# Side-chain swaps in a minibinder against peroxiredoxin

The target was a peroxiredoxin from Bacilli.

Target sequence: METDGLKLSTKWQGDFVFEAIGQGGHRLRMDAHPGVGNDQGLLPMQALLGSLAGCVGMDVVMILRARMKDVRSIEIVTEGDKRRNPPKEFLAITVTFIVEGDIDKEKVWHAIEVSEEKYCPVAHSLKADVTYKLVLNGEEAGAK

Starting binder: QSKLDRAQEKLSDVDDDEAEEYGELELYAMRSGDEEALDEVADAAINLDLEGARRVVERLKRQ

Here is the predicted structure of the unmutated complex.
């Protein structure tokens, strides 16, 4: 069984609300900034940040699969700097992994680097300069 | 229990460098979109057959 690509249907829900419906009926709801929209979903640019975090997060979890029982939590904070004028695309994005667990910081950092360099399709689809940080058990364990 | 979960359990005692290599091979197979290849890599990991897992990924790279 082979797929040629990835399709996503995104339907207007009224006002500025759009909802994407993916495989299995999974949903992503978007709305405009509160001054224009009705605060009924993420901004599209936030959805982009979440997609990046999820993509690299999945890579890291897969690379570290054999040691994930030693990881209690992962939070990924994504922060983007946008061009000042329209189209206001991200110029730079910082991805911070906040990890709690009994796991070697060099192994976690290496997994992040492998994902960024070789595997994360979202990161590789972006023009923005993406940099990474790791905080392990409350301590900075590396940057970039 | 999925094959990836079974592989995770079997790999708990291998050294960290080998465990990481299995994870990266699984990631490559996952990102390729070839579900049979991912299944084969997971099978290789369950049987602690690192060369088998490597061969699956090398096959994918030649496509």

All structures and binding changes reported here were computed, not measured.

## Variant 1: V14→I and E26→M

Binder loop residue V14 made a backbone hydrogen bond to target R67, and E26 in helix 2 lay against target M62. Following V14→I and E26→M, the binder was predicted to bind more tightly and became the running best.

I14 kept the backbone bond, M26 packed against target M62 and R65, and binder L4 settled onto M62. Methionine probably suited this partly nonpolar patch better than a carboxylate, although neither swap was tested alone.

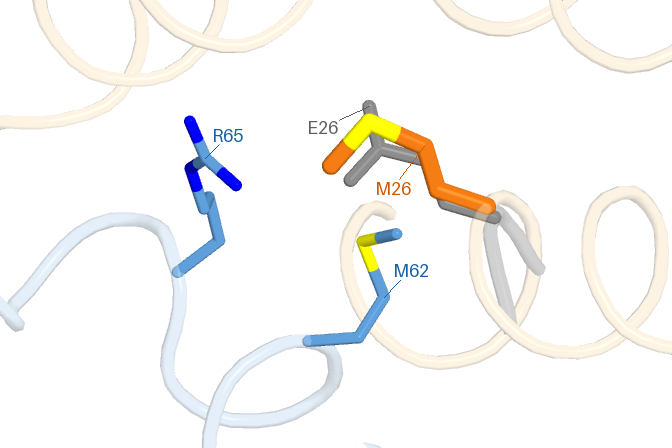
E26→M beside target M62 and R65, with the old side chain gray, the new one orange and target residues blue. Each close-up shows one of several predicted models, with close polar atoms joined by dashes; a bond that most other predictions lack is treated as absent in the text.

## Variant 2: S12→F and A19→I

S12 in binder helix 1 made a backbone hydrogen bond to target R67, while A19 in helix 2 grazed target I63, A66 and R67. S12→F with A19→I seemed to diminish predicted affinity sharply, and both were dropped.

No reliable bound arrangement emerged. Both swaps enlarged small residues facing the target, so crowding was a plausible cause.

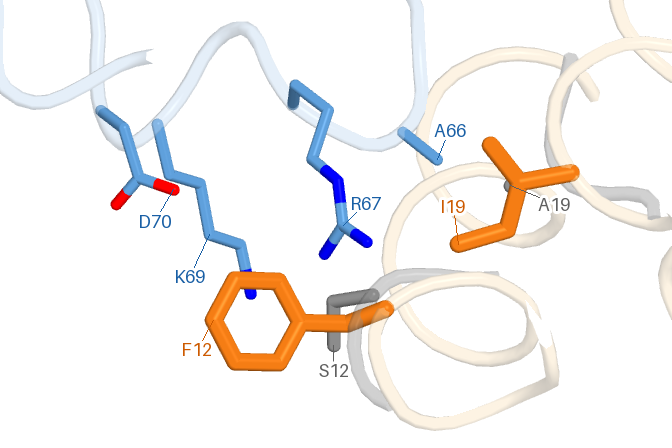
S12→F and A19→I with target A66, R67, K69 and D70.

## Variant 3: S12→A and E20→I

Binder S12 bonded through the backbone to target R67, and E20 in helix 2 hydrogen-bonded to target H110. With S12→A and E20→I, the modelled binder gripped the target better and became the running best.

A12 kept the backbone bond, and I20 lightly touched target I63, L64 and H110. Binder E24 took over the H110 bond and packed against target I63, giving up its links to target K118 and Y119. Binder R31 gained packing against Y119, while L4 eased off target M62. Isoleucine may have suited its nonpolar neighbours, but the credit belonged to the pair.

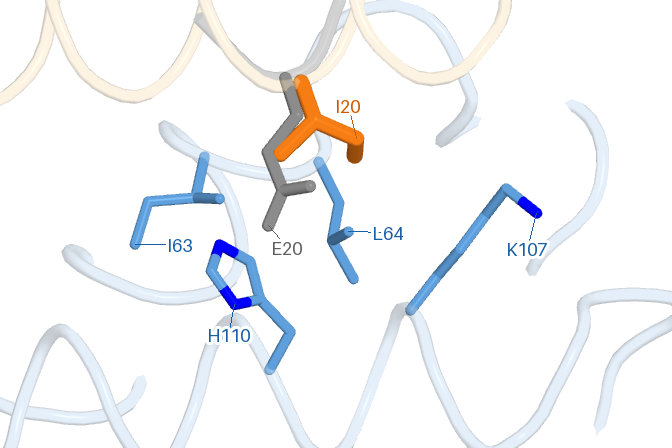
E20→I with target I63, L64, K107 and H110.

## Variant 4: I20→A and G23→F

In binder helix 2, I20 brushed target I63, L64 and H110, and G23 brushed target M62 and I63. Following I20→A and G23→F, the complex showed severely impaired binding in the prediction, so the running best stood.

The binder could not be placed with confidence. A phenyl ring may not have fitted where glycine let the helix approach closely.

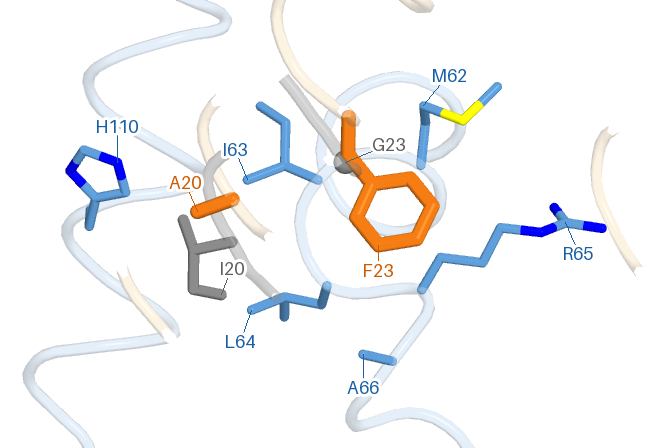
G23→F and I20→A with target M62 through A66 and H110.

## Variant 5: D15→P and E35→L

Binder loop residue D15 only grazed target R67, and E35 in helix 3 had no lasting target contact. The modelled complex suggested that D15→P with E35→L left binding about level with the running best, and neither was kept.

P15 still grazed R67 and L35 stayed off the target, consistent with peripheral roles.

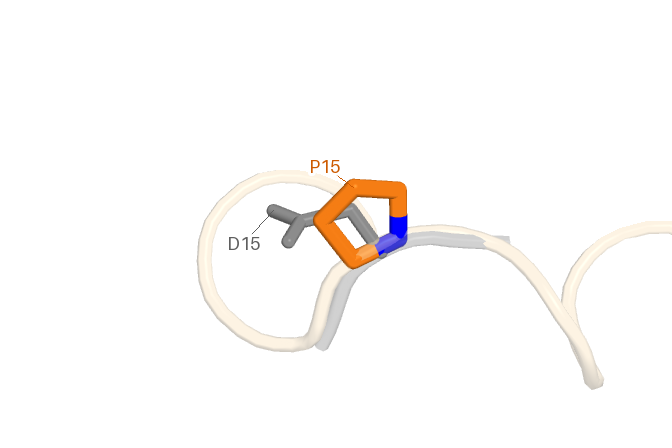
D15→P, with no target residue near enough to draw.

## Variant 6: I20→F and G23→V

Binder I20 lay loosely by target I63, L64 and H110, and G23 by target M62 and I63. I20→F with G23→V was evaluated for its effect on binding, and the computed call was strongly unfavorable. Both were discarded.

The model found no dependable complex. As in variant 4, a side chain at position 23 may have pushed the helix away, though position 20 changed both times.

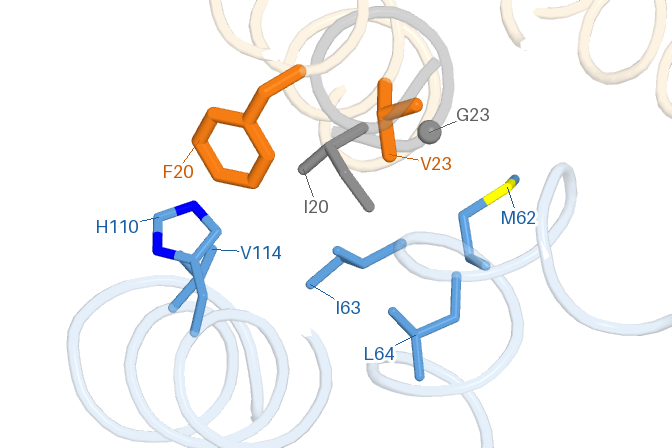
I20→F and G23→V with target M62, I63, L64, H110 and V114.

## Variant 7: D5→W and R31→K

D5 in binder helix 1 formed a salt bridge with target R65. R31 in helix 2 bridged to target D59, hydrogen-bonded to the target's C55 backbone and packed against its Y119 and P121. Following D5→W and R31→K, the binder was expected to bind less tightly and was set aside.

W5 made no steady contact, although binder L4 regained target M62. K31 kept D59 and Y119 but lost C55 and P121, probably because lysine lacks arginine's broad, flat hydrogen-bonding head. Either swap could have caused the decline.

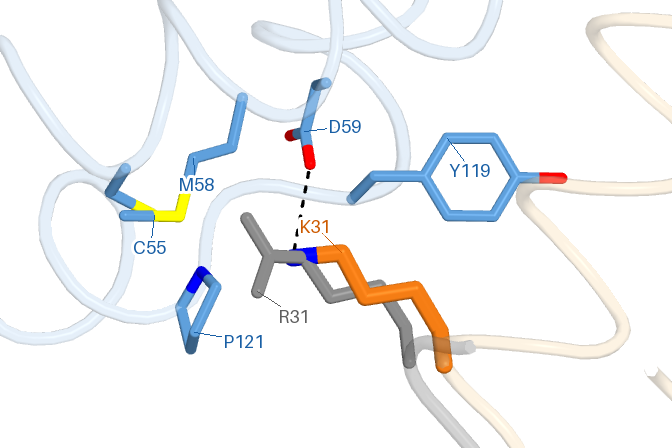
R31→K with target C55, M58, D59, Y119 and P121.

## Variant 8: I14→V and A19→L

Binder I14 made a backbone hydrogen bond to target R67, and A19 skimmed target I63, A66 and R67. I14→V with A19→L appeared to reduce computed affinity greatly, and the pair was rejected.

No trustworthy pose resulted. Valine had been tolerated at position 14 in the starting binder, making leucine's bulk at 19 the likelier cause.

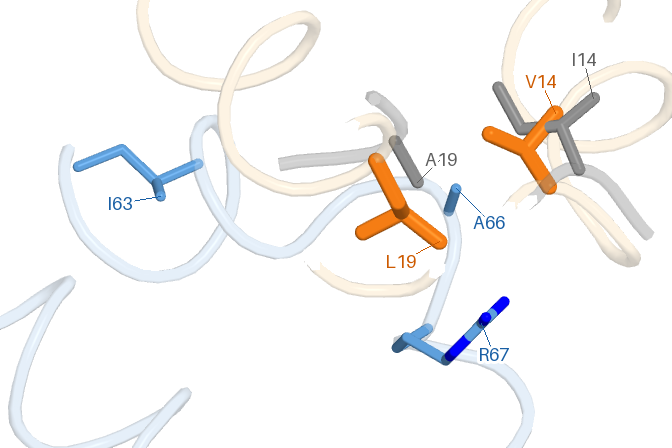
A19→L and I14→V with target I63, A66 and R67.

## Variant 9: A12→Y and M30→I

Binder A12 held a backbone bond to target R67, and M30 in helix 2 rested on target M62. With A12→Y and M30→I, the binder's predicted grip was far worse, and the running best stayed.

Y12 kept the backbone bond and added packing and a hydrogen bond with target D70, while I30 still met M62. However, binder M26 lost target R65, and binder R31 lost target Y119. The binder may have shifted, but these contacts did not fully explain so large a drop.

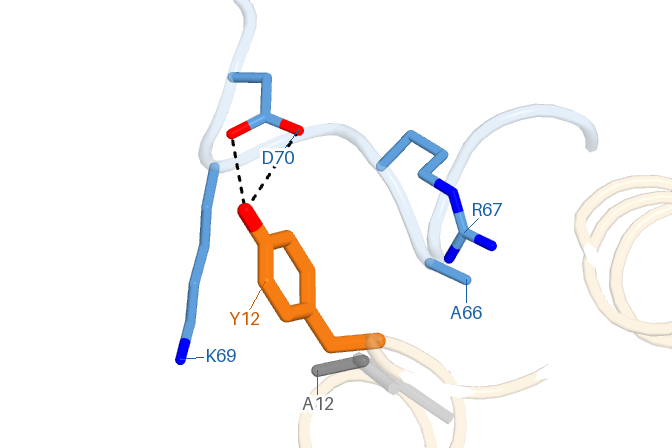
A12→Y with target A66, R67, K69 and D70.

## Variant 10: E24→F and R31→E

In binder helix 2, E24 packed against target I63 and hydrogen-bonded to H110, while R31 engaged target C55, D59, Y119 and P121. Following E24→F and R31→E, the modelled complex showed greatly impaired binding, and both swaps were dropped.

The binder's placement became uncertain. E31 would presumably repel target D59, and phenylalanine could not replace the hydrogen bond to H110.

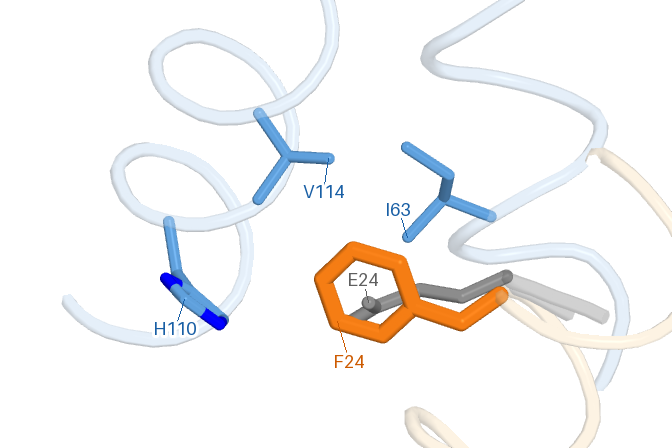
E24→F with target I63, H110 and V114.

## Variant 11: D5→Q and A12→W

Binder D5 paired with the charge of target R65, and A12 had its backbone bond to target R67. The modelled complex suggested that D5→Q with A12→W loosened binding versus the running best, so neither was adopted.

Q5 only brushed R65. W12 kept the backbone bond and spread over target R67, K69 and D70, but that packing apparently did not repay the lost salt bridge.

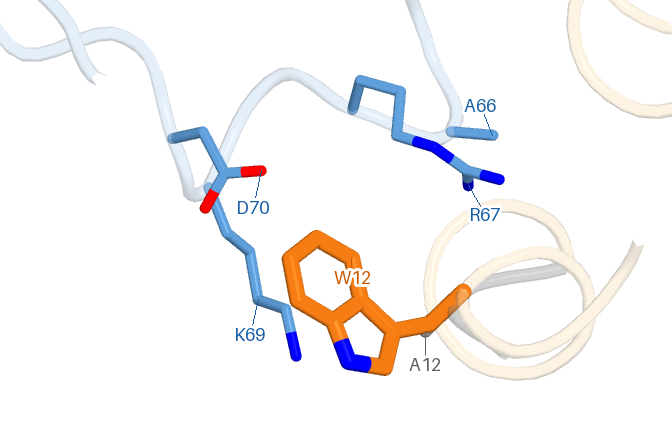
A12→W with target A66, R67, K69 and D70.

## Variant 12: D15→L and Y28→L

Binder D15 skimmed target R67, and Y28 in helix 2 leaned on target Y119. When D15→L with Y28→L was evaluated, the predicted effect on binding was strongly unfavorable, and the pair was discarded.

Each leucine kept its predecessor's contact, but binder R31 lost Y119. Since position 15 had tolerated proline, the likelier problem was removing an aromatic ring that helped organize packing around Y119.

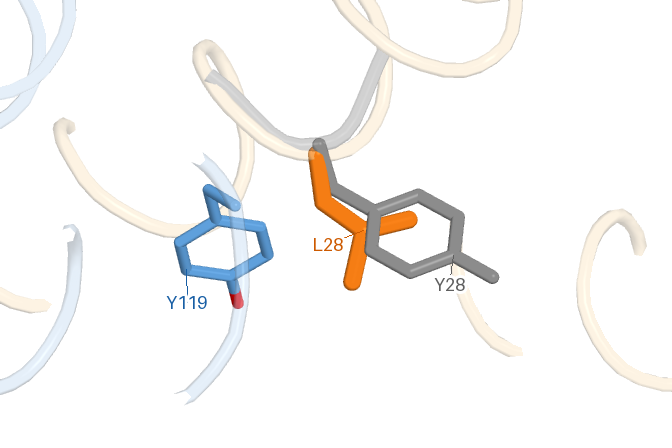
Y28→L with target Y119.

## Variant 13: Y28→I and R31→Q

Binder Y28 and R31 both lay against target Y119, with R31 also reaching target C55, D59 and P121. Following Y28→I and R31→Q, the binder was predicted to bind less tightly and was not kept.

Both new residues packed against Y119, and Q31 hydrogen-bonded to D59 and the Y119 backbone. These neutral bonds probably fell short of the lost salt bridge and the C55 and P121 contacts, though the missing ring could also have mattered.

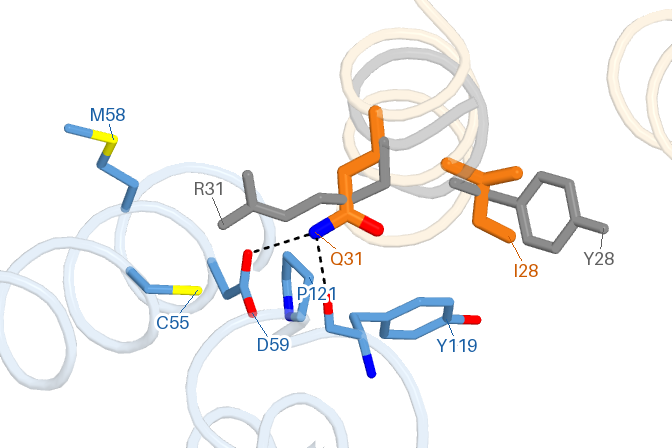
R31→Q and Y28→I with target C55, M58, D59, Y119 and P121.

## Variant 14: E24→L and L27→W

Binder E24 contacted target I63 and H110, and L27, a helical turn away, nestled among target D59, M62, I63 and Y119. E24→L with L27→W seemed to diminish modelled affinity, leaving the running best in place.

L24 packed against target I63 and V114. W27 kept leucine's partners, added V114 and hydrogen-bonded to D59. Losing the H110 bond and binder R31's packing against Y119 may have outweighed those gains.

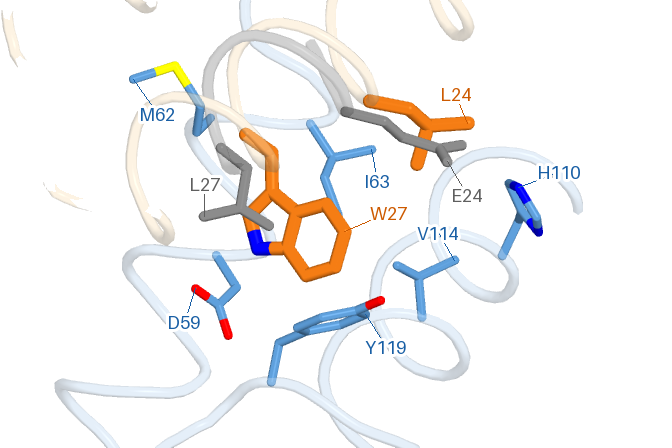
L27→W and E24→L with target D59, M62, I63, H110, V114 and Y119.

## Variant 15: L4→T and D5→E

In binder helix 1, L4 grazed target M62 and R65, and D5 formed a salt bridge with R65. With L4→T and D5→E, the binder was predicted to grip about the same, and neither swap was carried forward.

T4 packed against M62 and hydrogen-bonded to R65, including through the backbone, while E5 lost the salt bridge. Gain and loss plausibly cancelled.

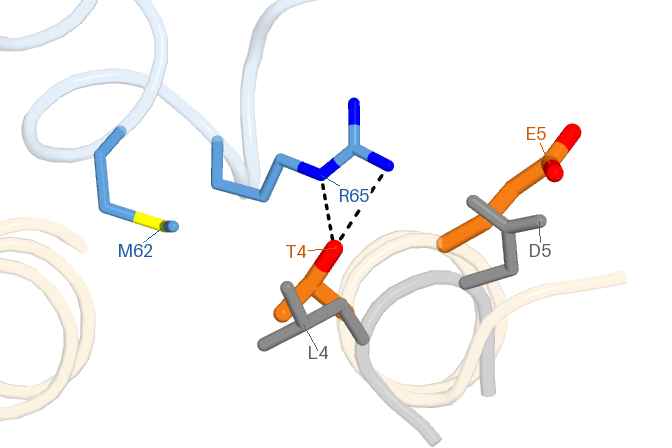
L4→T and D5→E with target M62 and R65.

## Variant 16: Q8→I and I20→D

Q8 in binder helix 1 packed against and hydrogen-bonded to target R65, while I20 lightly met target I63, L64 and H110. Following Q8→I and I20→D, the complex showed much weaker computed binding, and the variant was dropped.

No convincing pose remained. I8 could not make glutamine's side-chain hydrogen bond, and the short aspartate may have held its charge near nonpolar residues, whereas the original glutamate had reached H110.

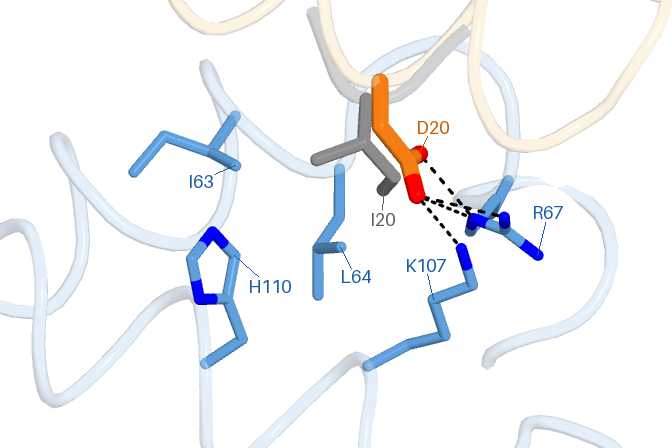
I20→D with target I63, L64, R67, K107 and H110.

## Variant 17: A7→V and E35→R

Neither A7 in binder helix 1 nor E35 in helix 3 touched the target steadily. The modelled complex suggested that A7→V with E35→R tightened binding, and this variant became the running best.

V7 and R35 also stayed off the target. Binder Q8 moved its packing from target R65 to A66 and K69, and A12 lost its backbone bond to target R67. The contacts did not explain the gain, which may have been indirect.

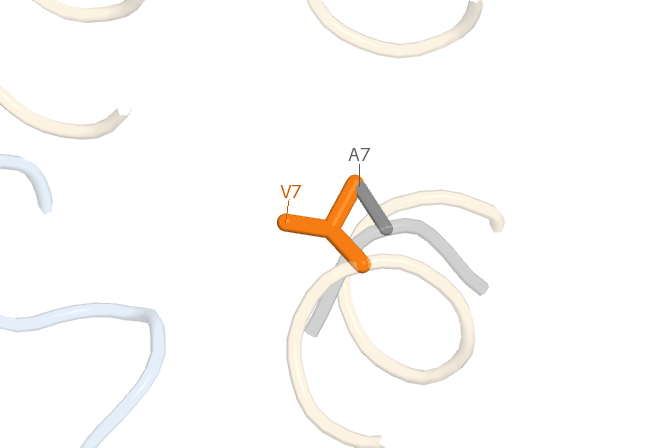
A7→V, with no target residue within drawing range.

## The final design

Variant 17 was the overall best, with a confidently modelled interface and far better predicted binding than the start. It carried A7→V, S12→A, V14→I, E20→I, E26→M and E35→R.

Final binder: QSKLDRVQEKLADIDDDEAIEYGELMLYAMRSGDREALDEVADAAINLDLEGARRVVERLKRQ

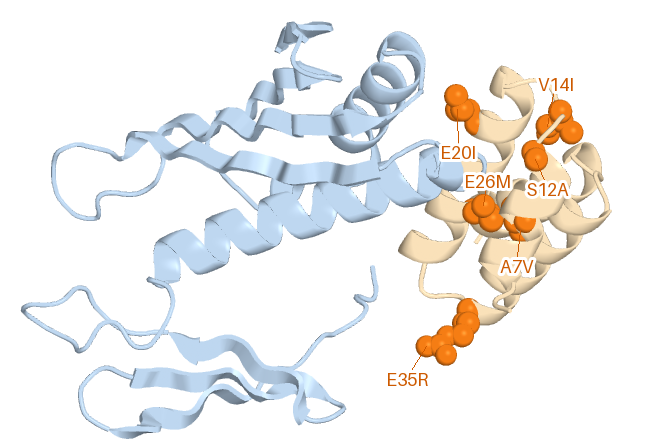
The final complex, with the target pale blue, the binder pale orange and side chains that differ from the start as orange spheres.

## What this target wants from a binder

The predictions favored a helix laying medium-sized nonpolar side chains over target M62, I63 and L64, as binder I20, M26, L27 and M30 did. Beside that patch they favored arginine at binder position 31 for target D59, C55, Y119 and P121, tyrosine at 28 for Y119, and a hydrogen-bonding glutamate at 24 for target H110.

The target's basic residues were met by polar partners. Binder D5 and Q8 held target R65, while binder D16 and backbone bonds from L11 and I14 held target R67.

The predictions disfavored enlarging binder A19 or G23, aromatics at 12, tryptophan at 27, and replacing E24, Y28 or R31. Extra contacts from bulky residues did not ensure better predicted binding. Because every variant paired two swaps, these preferences at single positions remained inferences.